Side-chain choices for a minibinder against a TraE/TraK family protein

The chemical problem at this site is that greasy patches sit among charged side chains and exposed backbone, so a binder has to cover nonpolar surface without leaving polar groups short of partners. The target is a TraE/TraK family type IV conjugative transfer system protein from Enterobacter kobei, possibly just one domain of it. All structures and outcomes here are computed, and none has been checked by experiment.

The target sequence: MTQFAASFIYWRLNVTPENIDNNQKMILGFVPSAERDELKKALDIEAERIRKAGISTQFDTKEIRVMDDGSVQYSGVLKSSTTNGVIITPMKDQEKTYRLKLSYENGVINLHSFEELQPVSTTN

The starting 87-residue binder: GLSIDDYTVDIVPEGDDTYVAYLYDEDGNEVSKDTTEVKDGKLEFSFYDEDNDVYITLTIDKDGEAYAKVRPADVPEEVAKWFLDFN

Predicted starting complex, target first:
């Protein structure tokens, strides 16, 4: 289960304008047919943004948690850059948390959700 | 109080299982509030920040662990479980 979660993290979070179509195709193959249209809508928005802004990202995992409901949570650093075709400009590194829901049914791995969570901390 | 990104949230009891949450921006201005009751041991508050045009959901689960989700308003709600916001 966690091997598959790592692959989804890799494909979804290590993107460039050049690889985004192929990466998205890999993920769509693991989503149940009933949910593919919803995912395709989200992926099309993301691909448009990635291409227009020339964004490339790379995720450096720091922590993995398996939640009580069986979902998997990845925390780490998302490193980003943007390009205008001539110059590559690094952007500020961001701490990110993602939660994935997977299932294993009839020998098939299904991805049911892939969400970004914002951390919540206590203030005084 | 709780922090979500640059926002702060204060949660106060209003009744039996009912709570109100106030969302404040980084300058301390109230930008949203929501009243909800405990459902299945959890609290889920929904906020809208008009200035940044984003929806914010704060969940406190039955173990007391808090999570937030932020969704730009131009992203449809039906794709929220798939949407990632790249810079």
């Amino acid at each position: 289960m966690t091997q598959f979660a790592a692959s989804f993290i890799y494909w979804r979070l290590n993107v460039t304008p050049e690889n985004i179509d192929n990466n998205q195709k890999m993920i769509l193959g693991f989503v149940p047919s009933a949910e593919r249209d919803e995912l395709k809508k989200a992926l099309d928005i993301e691909a448009e943004r990635i291409r227009k802004a020339g964004i490339s990202t790379q995720f450096d995992t720091k922590e993995i948690r398996v939640m009580d409901d069986g979902s998997v949570q990845y925390s780490g650093v998302l490193k980003s850059s943007t390009t205008n075709g001539v110059i590559i400009t690094p952007m500020k590194d961001q701490e990110k948390t993602y939660r994935l829901k997977l299932s294993y049914e009839n020998g098939v791995i299904n991805l049911h959700s892939f969400e970004e969570l914002q951390p919540v901390s206590t203030t005084n | 109080g709780l922090s979500i990104d640059d926002y702060t949230v204060d949660i106060v009891p209003e009744g039996d299982d009912t709570y109100v949450a106030y969302l404040y921006d980084e300058d301390g201005n109230e930008v949203s509030k929501d009243t909800t009751e405990v459902k299945d041991g959890k609290l889920e508050f929904s906020f809208y920040d008009e200035d940044n045009d984003v929806y914010i959901t704060l969940t406190i689960d039955k173990d007391g662990e808090a999570y937030a989700k932020v969704r730009p308003a131009d992203v449809p709600e039906e794709v929220a479980k798939w949407f990632l916001d790249f810079n």

The binder's first and seventh strands meet the target's C-terminal stretch, while its tail loop lies across target helices and a strand. Each trial makes several swaps in the working design, the best binder so far, and is compared with it. Swapped residues are always the binder's.

Trial 1 combines E78->D, D85->S and N87->L in the tail, and the ranking is essentially unchanged. D78 forms a salt bridge with target K41, S85 adds hydrogen bonds to target K96 and E116, and L87 reaches target M91. These extra contacts bring no net gain, so the starting binder remains the working design.

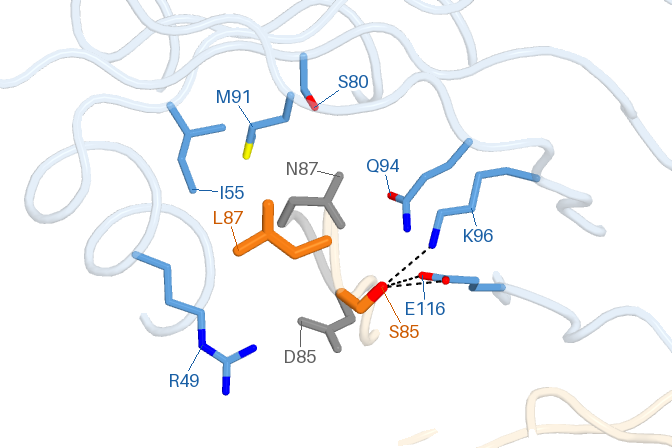
N87->L and D85->S near target M91, Q94, K96 and E116, with old side chains in gray, new ones in orange and target residues in blue. Each close-up shows one of several predicted models, with close polar atoms joined by dashes; some don't hold up in repeat predictions, and the text doesn't count them.

Trial 2, with K81->N, D85->L and F86->N, ranks lower. The short, neutral N81 loses the lysine's salt bridges to target E35 and E38. N86 gives up the ring's contacts with target L13, I50 and T57, and L85 trades a backbone hydrogen bond to target E116 for contact with target V15 and E46. Lost charge pairing and lost nonpolar cover are both plausible costs.

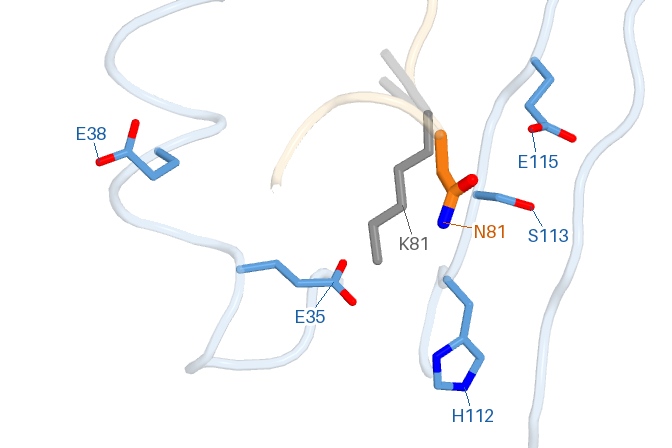
K81->N beside target E35, E38, S113 and E115.

In trial 3, S3->I, D74->N and L84->M are expected to hurt. Neutralizing loop residue 74 removes its salt bridge to target R49. M84 still lies against target R12, Y98 and F114 and adds L13, but loses contact with target E115, E116 and E46. I3, in the first strand, keeps its backbone pairing with target S121. No single cause stands out.

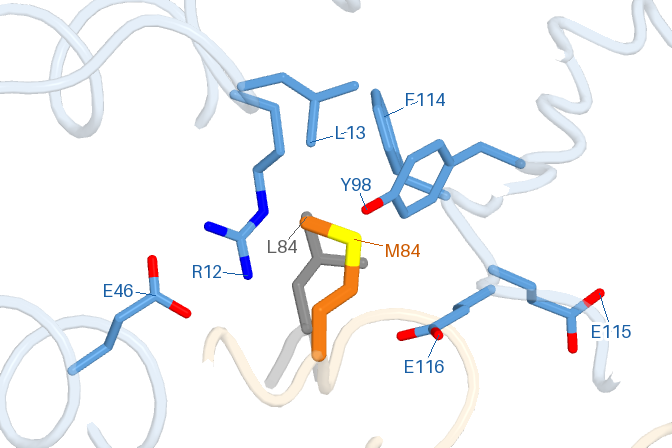
L84->M among target R12, L13, Y98 and F114.

Trial 4 brings G1->L, F83->L and L84->A, and predicted affinity decreases sharply. Alanine only grazes target R12 and Y98, where leucine was well seated, which probably leaves that pocket underfilled. L83 also loses the phenylalanine's contact with target R49, and L1 keeps only part of the hydrogen bonding to target T123.

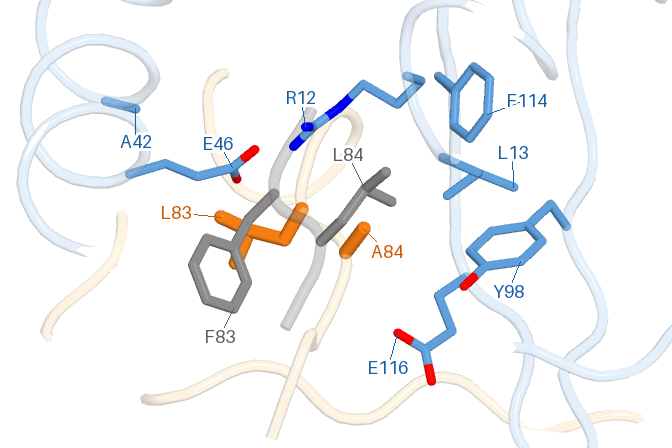
L84->A and F83->L near target R12, Y98, F114 and E116.

With S3->E, I4->L and E65->N, trial 5 comes out behind in the prediction. The first strand looks no poorer, since E3 still pairs with target S121 and L4 gains contact with target Q118 and V120. The visible loss is in the seventh strand, where N65 no longer forms a salt bridge with target R65.

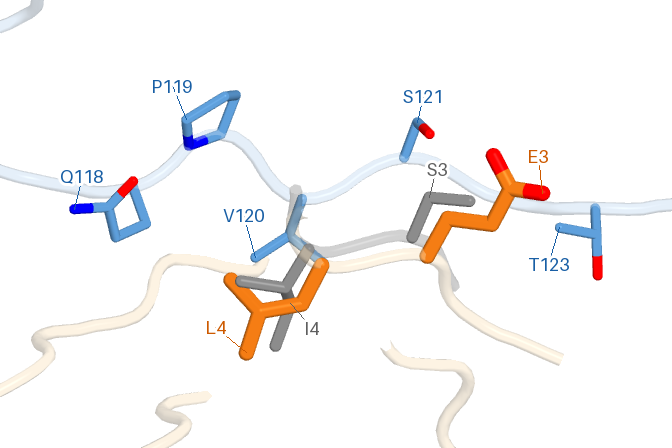
S3->E and I4->L along target Q118 to T123.

Trial 6 pairs L84->V with N87->Q, and the predicted effect is positive. Valine keeps the contacts with target R12, Y98 and F114 while dropping those with target E46, E115 and E116. Q87, like the asparagine before it, hardly meets the target. Nearby, binder K81 gains a hydrogen bond to the backbone of target H112. A compact, branched side chain may let the tail settle better, though neither swap is tested alone. Both enter the working design.

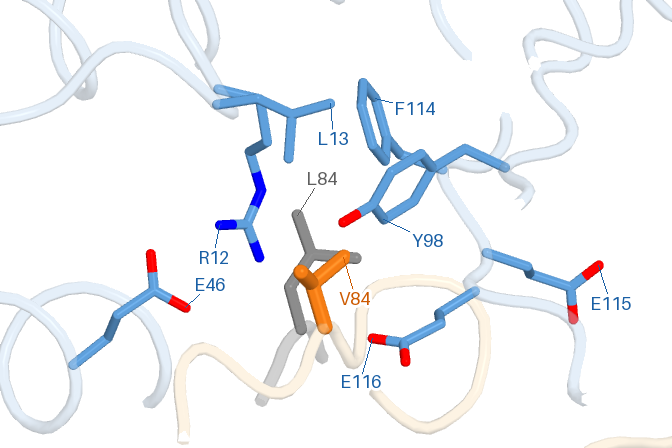
L84->V with target R12, Y98 and F114 around it.

Trial 7 makes L2->K, S3->D and F86->S, and ranks much lower. The binder shifts on the target. K2 loses the leucine's contact with target V120 and T122, D3 no longer pairs with target S121, and binder G1 lets go of target T123. In the tail, S86 has no stable partner. Putting polar groups in place of nonpolar ones in separate parts of the interface probably loosens the whole arrangement.

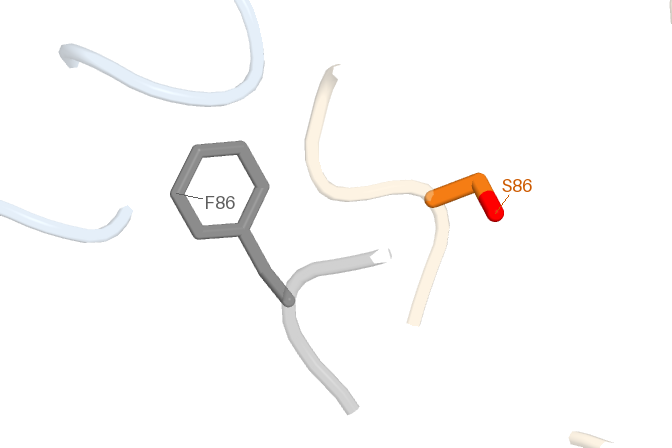
F86->S, with the old binder laid onto the new pose and no target residue close enough to draw.

For trial 8, the swaps are E78->Y, K81->R and F86->W, and predicted affinity decreases. Y78 replaces a like-charge approach to target E38 with a hydrogen bond. R81 keeps the salt bridge to target E35 but loses contact with target E115, and W86 extends the ring's reach to target R12 and V15. Most of this looks favorable, so the contacts do not explain the result.

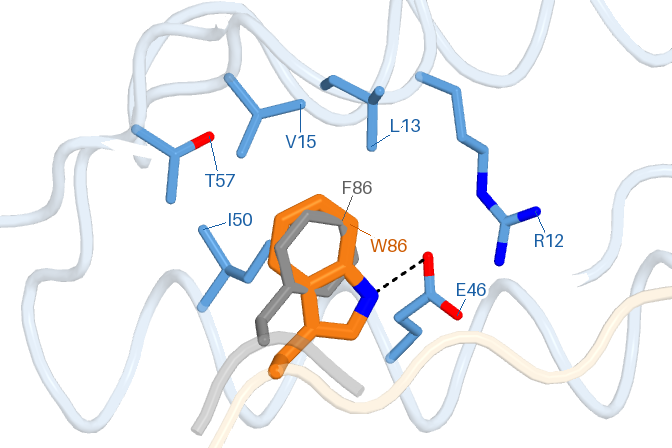
F86->W against target R12, L13, V15, E46, I50 and T57.

The predicted effect of trial 9, L2->G, V84->P and Q87->E, is strongly negative. Glycine has no side chain to cover target V120, and the first strand loses its bonds to target S121 and T123, bonding to Q118 instead. P84 loses target F114 and constrains the tail's backbone, while E87 stays peripheral. As in trial 7, removing binder L2 goes with a displaced strand, suggesting that the leucine holds it in register.

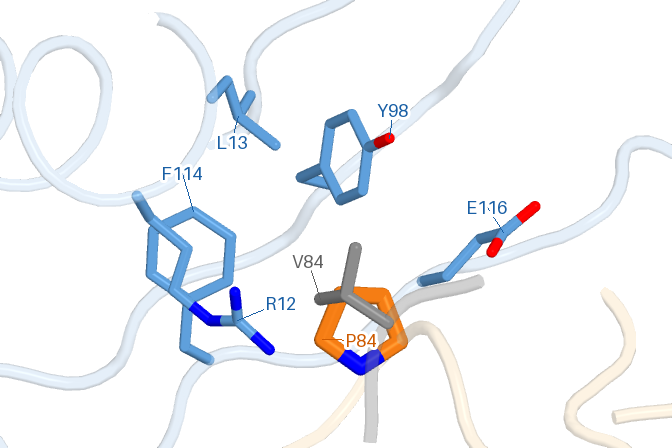
V84->P near target R12, Y98 and F114.

Trial 10 applies K69->P, K81->M and V84->L, and falls far behind in the prediction. P69 loses the salt bridge to target E115 and the contact with target L117, and proline can distort a strand. M81 keeps its backbone pairing with target F114 but has no charge for target E35. L84 regains several of its original contacts, so the other swaps are likelier causes of a drop this large.

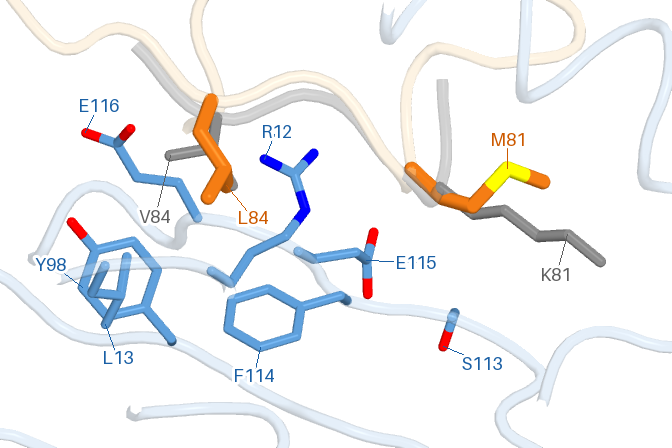
V84->L and K81->M near target R12, Y98, F114 and E115.

In trial 11, D5->G, D85->S and F86->L increase predicted affinity. S85 keeps the backbone hydrogen bond to target E116, and its hydroxyl bonds to target K96 and E116, where aspartate would bring a like charge near the glutamate. L86 touches target L13 but gives up E46, I50 and T57, so broad coverage there seems unnecessary. Loop residue 5 is marginal before and after. Since D85->S also appears in the neutral trial 1, it cannot take sole credit. All three swaps are carried forward.

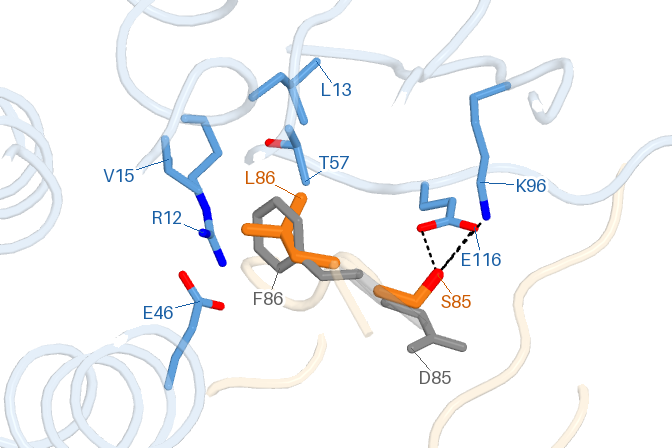
F86->L and D85->S near target L13, V15, K96 and E116.

Trial 12 introduces S3->L, I4->H and K81->F, which are expected to hurt badly. Neither L3 nor H4 holds a stable contact, and binder G1 and L2 come away from target T123 and V120. F81 still rests against target S113 and E115, but a phenyl ring cannot replace the lysine's bonds to target E35 and the H112 backbone.

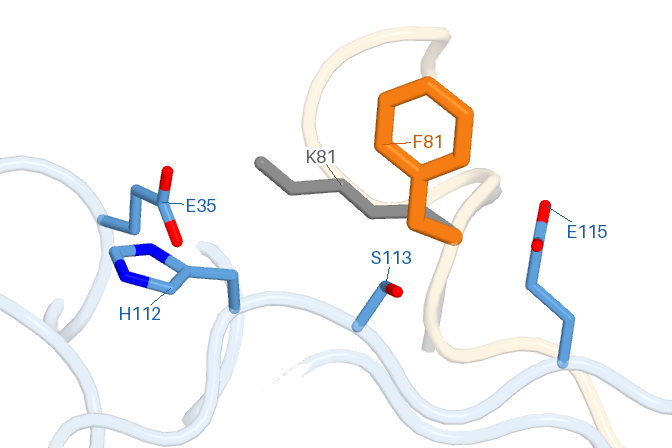
K81->F beside target E35, H112, S113 and E115.

Trial 13, with A66->P, K69->T and F83->Y, comes out ahead in the prediction. P66 touches target V120 as alanine did, T69 gives up the salt bridge to target E115, and Y83 only skims the surface, like the phenylalanine it replaces. Binder I4 gains contact with target Q118, but the contacts hardly explain the improvement. Proline may stiffen the seventh strand near its start, and threonine generally suits strands. The result also suggests that the lost salt bridge was not the main trouble in trial 10. The working design takes all three swaps.

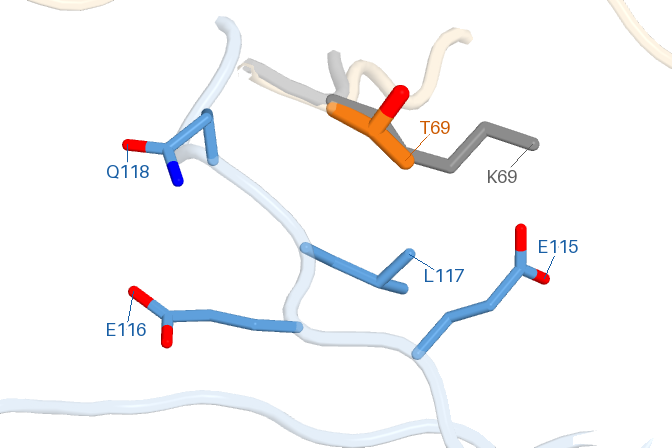
K69->T alongside target E115 to Q118.

Trial 14 uses V70->L, E78->L and V84->T, and the predicted effect is negative. L70 keeps the seventh strand's contact with target Q118, and L78 adds one with target E38. T84 hydrogen-bonds to target R12 but no longer nestles against R12 or E116, and binder L86 loses a contact with target V15. Threonine has nearly the shape of valine, so a hydroxyl may be poorly suited to this pocket.

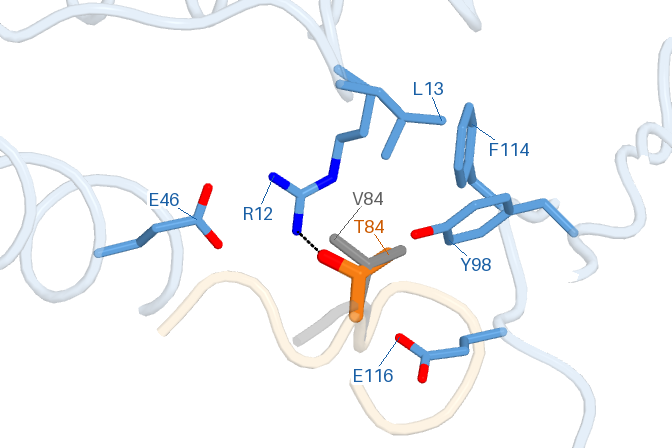
V84->T among target R12, Y98, F114 and E116.

With K81->D and W82->L in trial 15, predicted affinity drops steeply. D81 loses the salt bridge to target E35 and puts a negative charge near target E115. L82 still contacts target L39 and L111 but no longer reaches V31, and the backbone hydrogen bond to target R12 disappears. Charge repulsion and a less completely filled pocket probably both contribute.

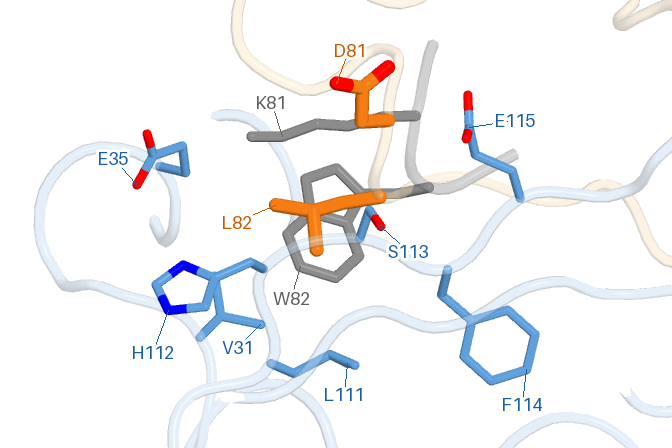
W82->L and K81->D near target V31, E35, L111 and E115.

Trial 16 combines Y67->R, L86->Y and Q87->E, and ranks about level with the working design. Y86 hydrogen-bonds to target R12 and E46 and reaches I50 and T57, while E87 meets target I55. In the seventh strand, however, R67 brings a positive charge close to target R99, and binder L2 and L58 lose target V120. The gains and losses may cancel, and nothing is carried forward.

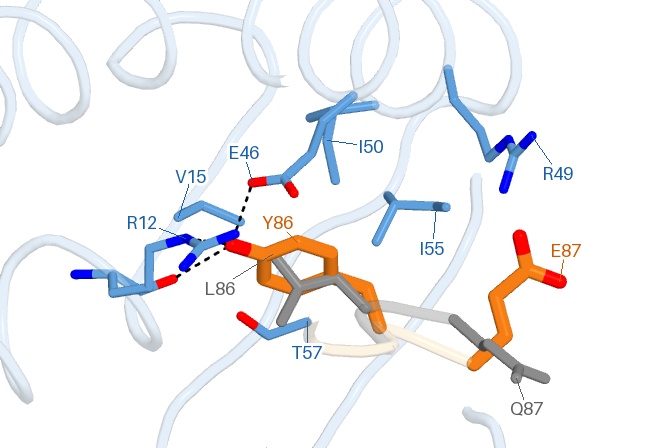
L86->Y and Q87->E near target R12, E46, I50 and I55.

Trial 17 makes S3->T, W82->F and V84->T, and ranks far lower. T3 keeps its pairing with target S121, F82 retains the tryptophan's partners and adds target F114, and T84 behaves as in trial 14. The contacts say little about so large a drop. The smaller ring may fill its pocket less well, adding to a possible cost from threonine.

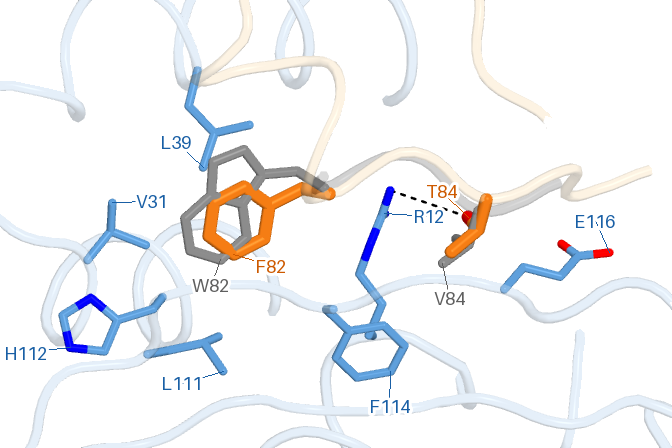
W82->F and V84->T near target R12, V31, L39, L111 and F114.

The best design overall comes from trial 13. It carries D5->G, A66->P, K69->T, F83->Y, L84->V, D85->S, F86->L and N87->Q, ranks far higher than the start, and has a confidently predicted interface.

Its sequence: GLSIGDYTVDIVPEGDDTYVAYLYDEDGNEVSKDTTEVKDGKLEFSFYDEDNDVYITLTIDKDGEPYATVRPADVPEEVAKWYVSLQ

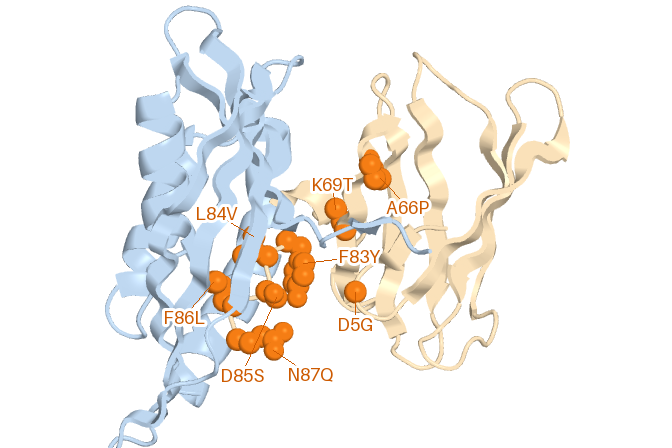
The whole final complex, with the target in pale blue, the binder in pale orange and side chains that differ from the start as orange spheres.

Since swaps always come in groups, the preferences at individual positions are inferences. In the binder's tail, the predictions favor lysine at 81, paired with target E35 and the H112 backbone, and tryptophan at 82, against target V31, L39 and L111. Position 84 does best with a compact nonpolar valine among target R12, Y98 and F114. Serine at 85 suits target K96 and E116, and leucine is enough at 86, near target L13 and V15.

Along the target's C-terminal stretch, the predictions favor backbone pairing from binder G1, S3 and A68 to target T123, S121 and Q118, respectively. Binder L2, L58 and P66 cover target V120, and binder Y67 lies against target R99 and L117. They disfavor designs that unseat the first strand, replace K81, shrink W82, put alanine, proline or threonine at 84, or place a small polar residue at 86. Extra contacts alone are a poor guide, since the designs that rank higher often give some up.